A binder to this site on acylphosphatase faces a mixed chemical problem. The surface is built from strands and a neighboring helix, and it places hydrophobic side chains among charged groups and exposed backbone. Covering the greasy parts means taking water away from polar atoms nearby, which then need new partners.

Target sequence: MKRYYGIVSGRVQGVGFRYFCQYNALRLDLTGSVKNLSNGNVEFYIQGDESKILIFLDRIQRGDGRFIQVEDYQIKEMDPVLNEKGFGYY

Starting antibody Fv: VH: QVQLVQSGAEVKKPGASVKVSCKAFGYTFTNYKIHWVRQAPGQGLEWVGWINADSGRTNYAQKFQGRVTMTRDTSISTAYMELSRLRSDDTAVYYCARREEYLLYSNEFAYWGQGTMVTVSS VL: DIQMTQSPSSVSASVGDRVTIACRASQSVYVFLNWYQQRPGKAPQLLIYATDDLHSGVPSRFSGSGSGTDFTLTINSLQPEDFATYYCQQAAEGRFTFGGGTKLEIK

All structures and binding effects described here are computed, and none has been measured. Antibody residues carry the label HC (heavy chain) or LC (light chain), while unlabeled residues belong to the target. Numbering is sequential along each chain and follows no antibody scheme.

## Design 1: HC position 99

Substituting R to D at HC position 99, in CDR-H3, is expected to make little difference. The arginine forms a salt bridge with target D72 and a hydrogen bond to the Y73 backbone, whereas the aspartate has no lasting contact. Meanwhile HC L103 comes to rest against D58 and HC L104 against L54, which may offset the loss. The starting design remains the running best.

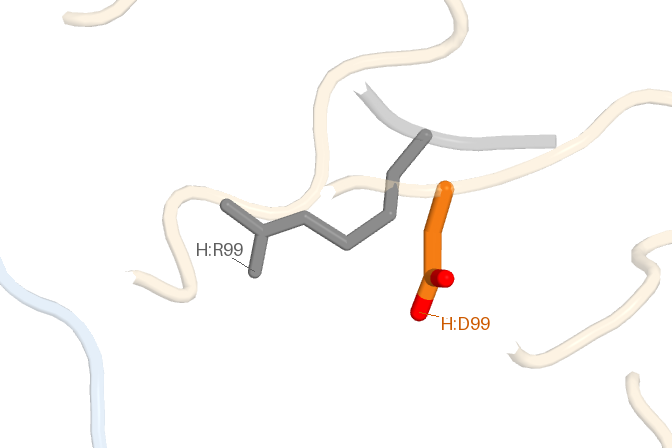
R to D at HC position 99, with the old binder laid onto the new pose, the old side chain gray and the new one orange; target residues, blue in close-ups, are too distant to appear here. Only one of the repeated predictions is pictured each time, with dashes for its possible hydrogen bonds; the text goes by what most predictions agree on, which may be fewer bonds.

## Design 2: LC position 30

Y to E at LC position 30, in CDR-L1, is expected to be neutral. The tyrosine lies against target I7 and L37, and the glutamate against Y5 and I7. Its methylene groups may replace enough of the ring's packing to break even. The running best is unchanged.

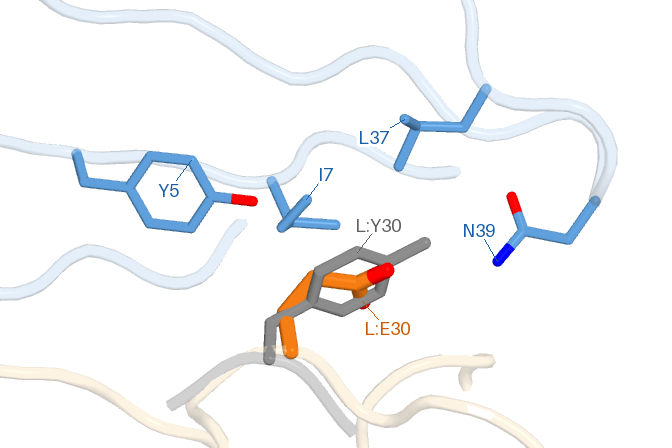
Y to E at LC position 30, with target Y5, I7, L37 and N39.

## Design 3: HC position 102, LC positions 52 and 91

Together, Y to W at HC position 102, D to Y at LC position 52 and A to T at LC position 91 are expected to hurt badly. In the running best, HC Y102 grazes target Y73, LC D52 forms a salt bridge with K76, and the LC A91 backbone hydrogen-bonds to Q74. The variant cannot be placed reliably on the target, so its contacts are unknown. Lost charge pairing and added bulk are both plausible causes, but no single substitution can be blamed. None is kept.

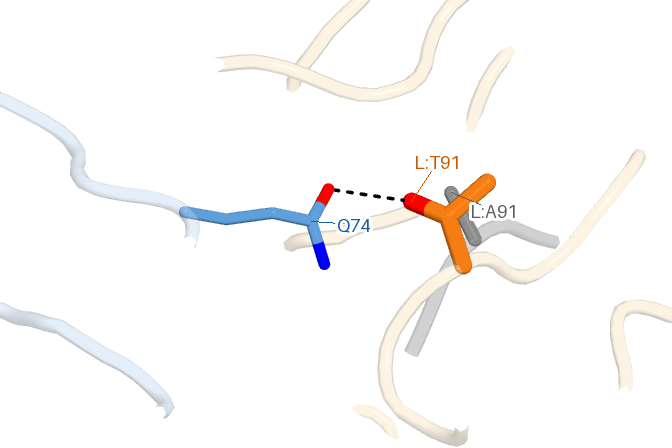
A to T at LC position 91, with target Q74.

## Design 4: LC position 30

Y to R at LC position 30 is expected to help. Arginine preserves the tyrosine's packing against target I7 and L37, and it also lies against Y5 and hydrogen-bonds to it. A long aliphatic stem with a polar tip seems to suit this patch, where hydrophobic side chains adjoin a hydroxyl group. This design becomes the running best.

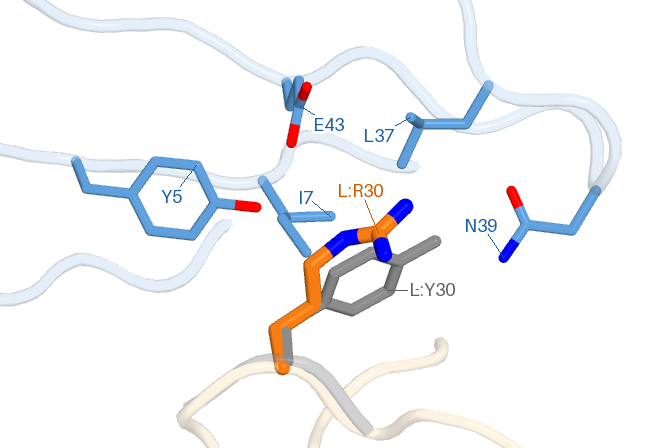
Y to R at LC position 30, with target Y5, I7, L37, N39 and E43.

## Design 5: HC position 104

Changing L to W at HC position 104, in CDR-H3, is expected to hurt. The leucine nestles against target Y4 and L54, between strand and helix. Tryptophan instead touches L57, I60, Q61, Y73 and I75 and hydrogen-bonds to the L57 backbone. The indole may be too large for the leucine's niche, and its new contacts apparently fail to compensate. Leucine stays.

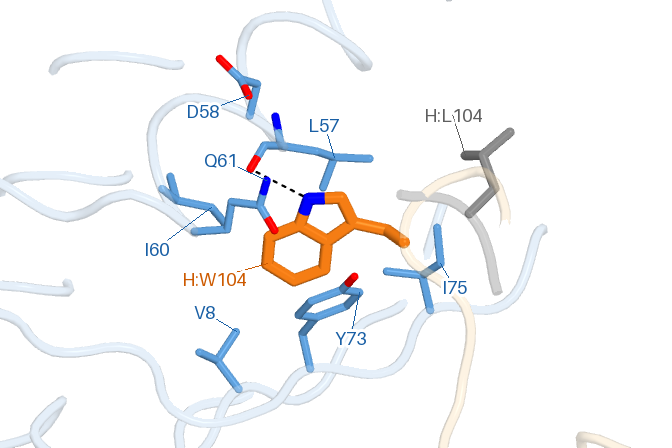
L to W at HC position 104, with target residues including L57, I60, Q61, Y73 and I75.

## Design 6: HC position 108

E to Y at HC position 108, late in CDR-H3, is expected to help. Neither residue holds a steady contact with the target, so direct contacts do not explain the gain. Elsewhere HC L103 picks up packing against target D58, and HC L104 against E50, which suggests an effect on how the loop sits. The new running best carries HC Y108 along with LC R30.

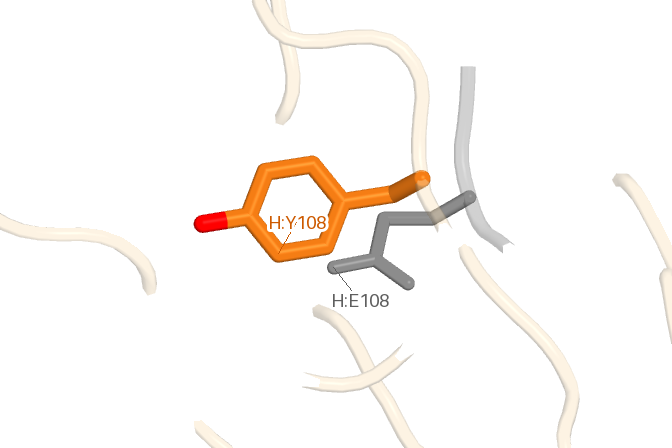
E to Y at HC position 108, with no target residue near enough to draw.

## Design 7: HC position 103

The substitution L to S at HC position 103 is expected to hurt. This CDR-H3 leucine rests on target L57 and D58 while its backbone hydrogen-bonds to Y73. Serine keeps none of this, and HC L104 also loses E50. A small polar side chain probably cannot hold the loop against the helix, and a new salt bridge from LC R30 to E43 does not rescue the design. The running best stands.

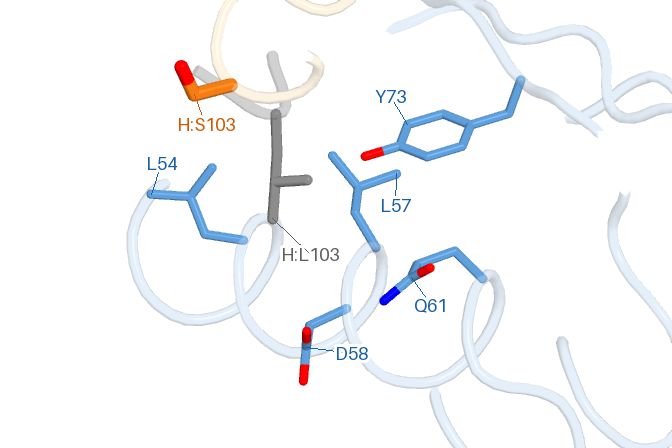
L to S at HC position 103, with target L54, L57, D58, Q61 and Y73.

## Design 8: LC position 53

In CDR-L2, D to F at LC position 53 is expected to hurt. The aspartate's salt bridge with target K76 gives way to a phenyl ring lying against E77. LC F32 gains contact with K76, while HC N52 loses a hydrogen bond to E71. A carboxylate beside the lysine appears to be worth more than a nonpolar ring beside a glutamate, and the aspartate is retained.

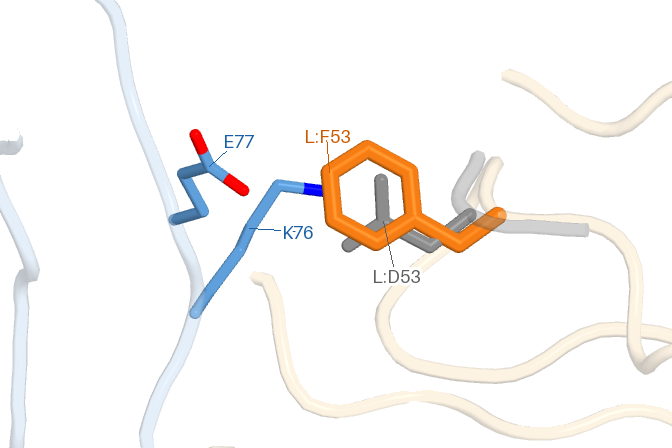
D to F at LC position 53, with target K76 and E77.

## Design 9: HC positions 99 and 101, LC position 30

This design combines R to D at HC position 99, E to G at HC position 101 and R to Y at LC position 30, and the set is expected to help. In the running best, LC R30 lies against target Y5 and I7. The restored tyrosine covers I7 and L37 and hydrogen-bonds to N39 and N41. HC position 99 gives up a hydrogen bond to Y73, and HC position 101 has no steady contact before or after. The LC E93 backbone gains a hydrogen bond to Q74, while HC K33 lets go of E71.

Credit cannot be assigned to one substitution. HC D99 is neutral in design 1, arginine outranks tyrosine in design 4, and HC G101 is not tested alone. Glycine's flexibility may let CDR-H3 settle differently, changing what suits the other positions. All three enter the running best.

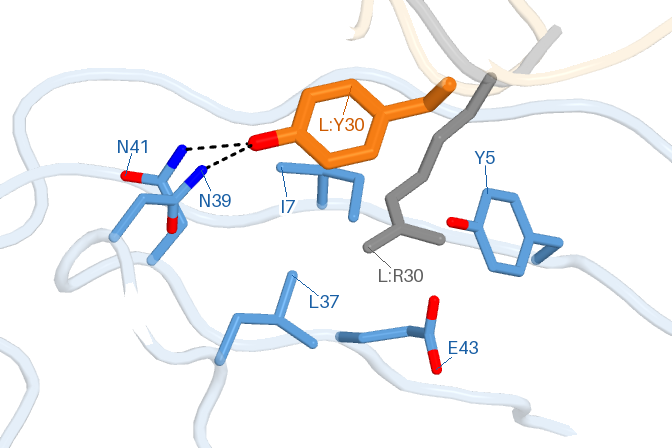
R to Y at LC position 30, with target Y5, I7, L37, N39, N41 and E43.

## Design 10: HC position 103, LC positions 31 and 93

L to V at HC position 103, V to F at LC position 31 and E to D at LC position 93 are jointly expected to hurt a great deal. HC V103 loses the leucine's contact with target L54 and its backbone hydrogen bond to Y73. LC F31 keeps Y5 and K76 and adds M78, while LC D93 loses the backbone bond to Q74 and only brushes N41. The antibody shifts, with HC K33 and HC W50 engaging E71 as HC L104 leaves Y4, E50 and L54. Losing the grip on the helix is a likely cause, though it cannot be traced to one substitution. The set is discarded.

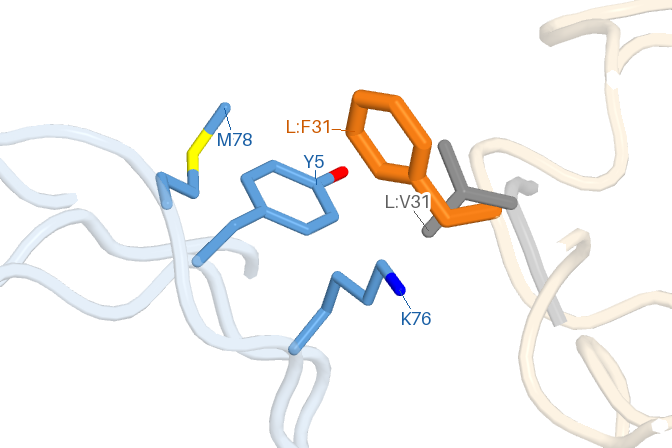
V to F at LC position 31, with target Y5, K76 and M78.

## Design 11: HC position 106

S to T at HC position 106, in CDR-H3, is expected to hurt. Both residues hydrogen-bond to the backbone of target I75, but their neighbors behave differently. With threonine, HC Y105 gains packing against Y73 and I75 and a backbone bond to I75, while HC L103 loses L54 and Y73, and HC L104 loses Y4. The extra methyl group seems to rearrange the loop at the leucines' expense. Serine stays.

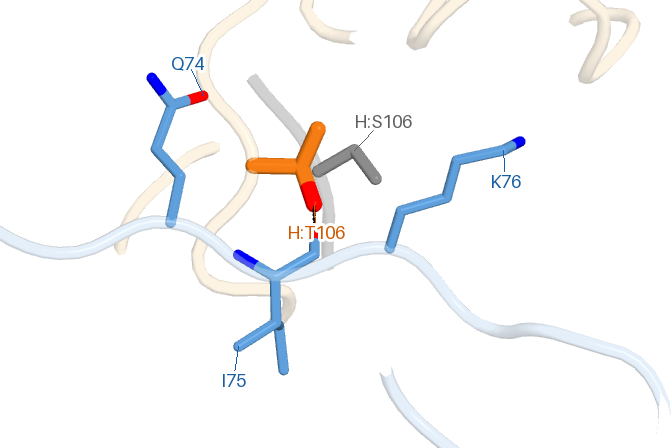
S to T at HC position 106, with target Q74, I75 and K76.

## Design 12: HC positions 103 and 106, LC position 93

Combining L to H at HC position 103, S to R at HC position 106 and E to Q at LC position 93 is expected to hurt severely. The histidine loses the leucine's hold on target L54 and Y73. The arginine only skims Y4, Q74, I75 and E77, without the serine's hydrogen bond, and the glutamine trades the backbone bond to Q74 for glancing contact with N39 and N41. HC L104 also leaves Y4, E50 and L54. New packing by HC Y105 on Y73 and HC N107 on Q74 apparently cannot cover these losses, whose separate costs are unknown. The running best is unchanged.

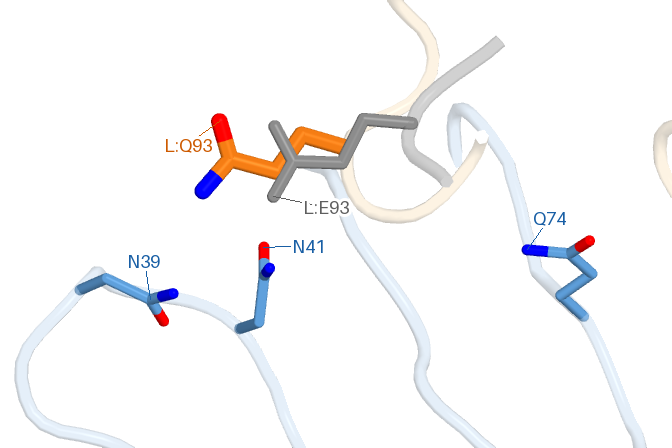
E to Q at LC position 93, with target N39, N41 and Q74.

## Design 13: HC position 106

On its own, S to L at HC position 106 is expected to hurt greatly. Leucine has no hydroxyl to replace the serine's bond to the target I75 backbone. The modelled complex is too uncertain to supply new contacts, but the result fits the threonine and arginine designs in suggesting that this position needs to be small and polar. Serine is kept.

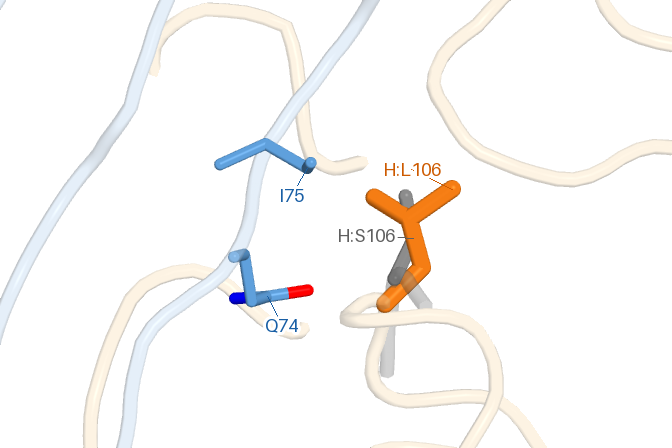
S to L at HC position 106, with target Q74 and I75 and the old binder laid onto the new pose.

## Design 14: LC position 94

G to D at LC position 94, in CDR-L3, is expected to hurt sharply. Glycine sits just within reach of target D72, and aspartate brings a negative charge close to both E71 and D72, making repulsion the likely explanation. HC N107 gains packing and a backbone bond with Q74, but HC L103 loses L54 and Y73, and HC L104 loses Y4. Glycine remains in the running best.

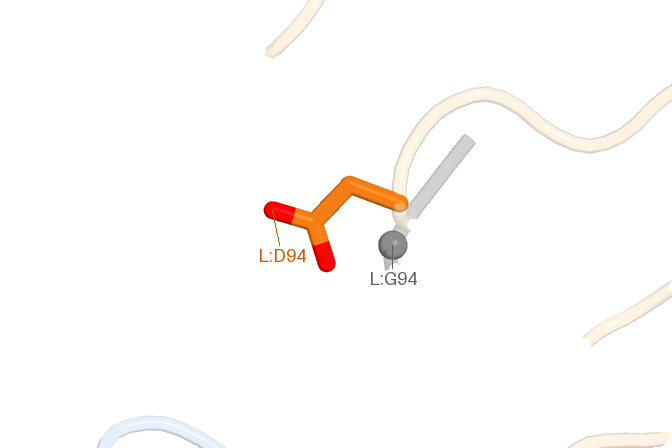
G to D at LC position 94, with the old binder laid onto the new pose and no target residue close enough to draw.

## Design 15: HC position 107

Substituting N to L at HC position 107 is expected to hurt badly. This CDR-H3 asparagine makes only light contact with target Q74, whereas leucine presses against D72 and Q74 and bonds to Q74 through its backbone. HC K33 and HC R57 engage E71, but HC D99 now lies near the like-charged D72, HC L103 loses L54, and HC L104 loses Y4 and E50. Covering polar groups with a hydrophobic side chain while loosening the helix contacts is probably a poor exchange. The substitution is dropped.

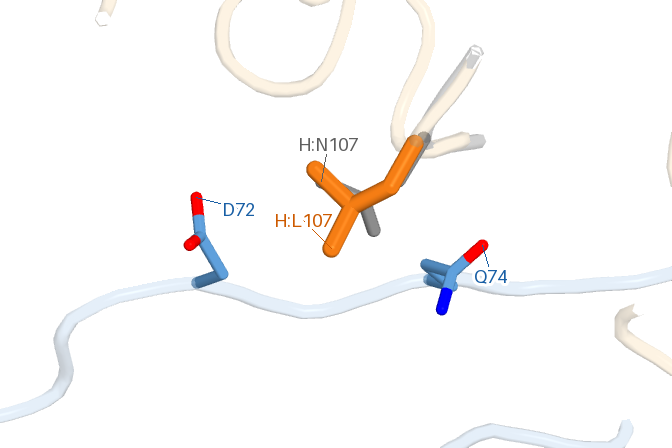
N to L at HC position 107, with target D72 and Q74 and the old binder laid onto the new pose.

## Design 16: LC position 92

A to T at LC position 92, in CDR-L3, is expected neither to help nor to hurt. Both residues merely graze target Q74. The backbones of LC A91 and LC E93 lose their hydrogen bonds to Q74, while that of LC G94 gains one to D72, perhaps in compensation. Alanine is retained.

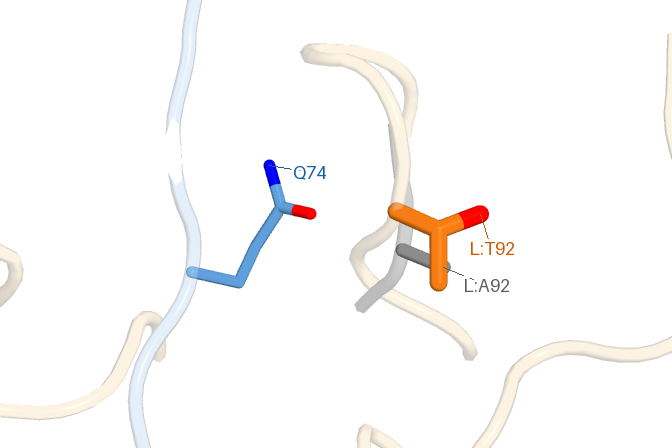
A to T at LC position 92, with target Q74.

## The overall best

Design 9 is the best of the series, with a confidently modelled interface and predicted binding far better than that of the start. It differs from the start by R to D at HC position 99, E to G at HC position 101 and E to Y at HC position 108, since LC position 30 has returned to tyrosine. None of the three holds a steady target contact, so they probably act through the shape or charge of CDR-H3.

Final sequence: VH: QVQLVQSGAEVKKPGASVKVSCKAFGYTFTNYKIHWVRQAPGQGLEWVGWINADSGRTNYAQKFQGRVTMTRDTSISTAYMELSRLRSDDTAVYYCARDEGYLLYSNYFAYWGQGTMVTVSS VL: DIQMTQSPSSVSASVGDRVTIACRASQSVYVFLNWYQQRPGKAPQLLIYATDDLHSGVPSRFSGSGSGTDFTLTINSLQPEDFATYYCQQAAEGRFTFGGGTKLEIK

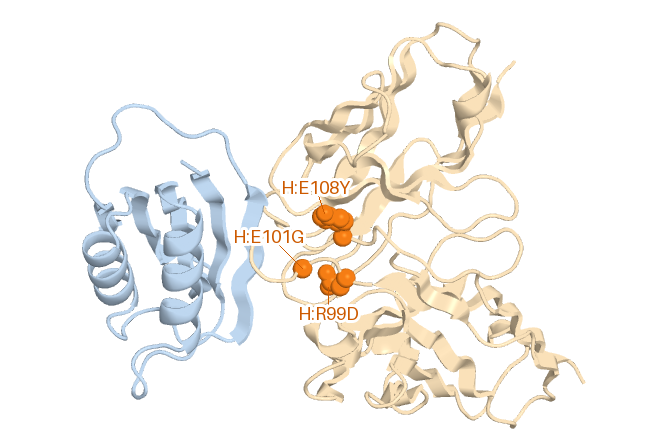
The whole final complex, with the target pale blue, the binder pale orange and the side chains that differ from the start as orange spheres.

## What this target wants

The predictions favor a CDR-H3 that lays leucines against the helix and adjacent strands, with HC L103 on target L54 and HC L104 among Y4, E50, L54 and I75. Beside them, the small hydroxyl side chain of HC S106 bonds to the I75 backbone. Many of the poorer designs lose some of this leucine packing, even when the substitution lies elsewhere, and loop positions that do not touch the target are worth exploring as a way to support it.

On the strands, the favored design uses LC Y30, LC V31 and LC F32 to cover the patch around target Y5, I7 and L37. LC position 30 accepts several side chains that combine packing with a polar tip, and the best choice may depend on the rest of the sequence. The acidic LC D52 and LC D53 pair with K76, while backbone hydrogen bonds link LC A50 to K76, and LC A91 and LC E93 to Q74.

The predictions argue against a small polar residue at HC position 103, tryptophan at HC position 104, side chains larger than serine at HC position 106, and leucine at HC position 107. They also disfavor trading an acid near target K76 for an aromatic ring, or placing an acid at LC position 94, beside E71 and D72.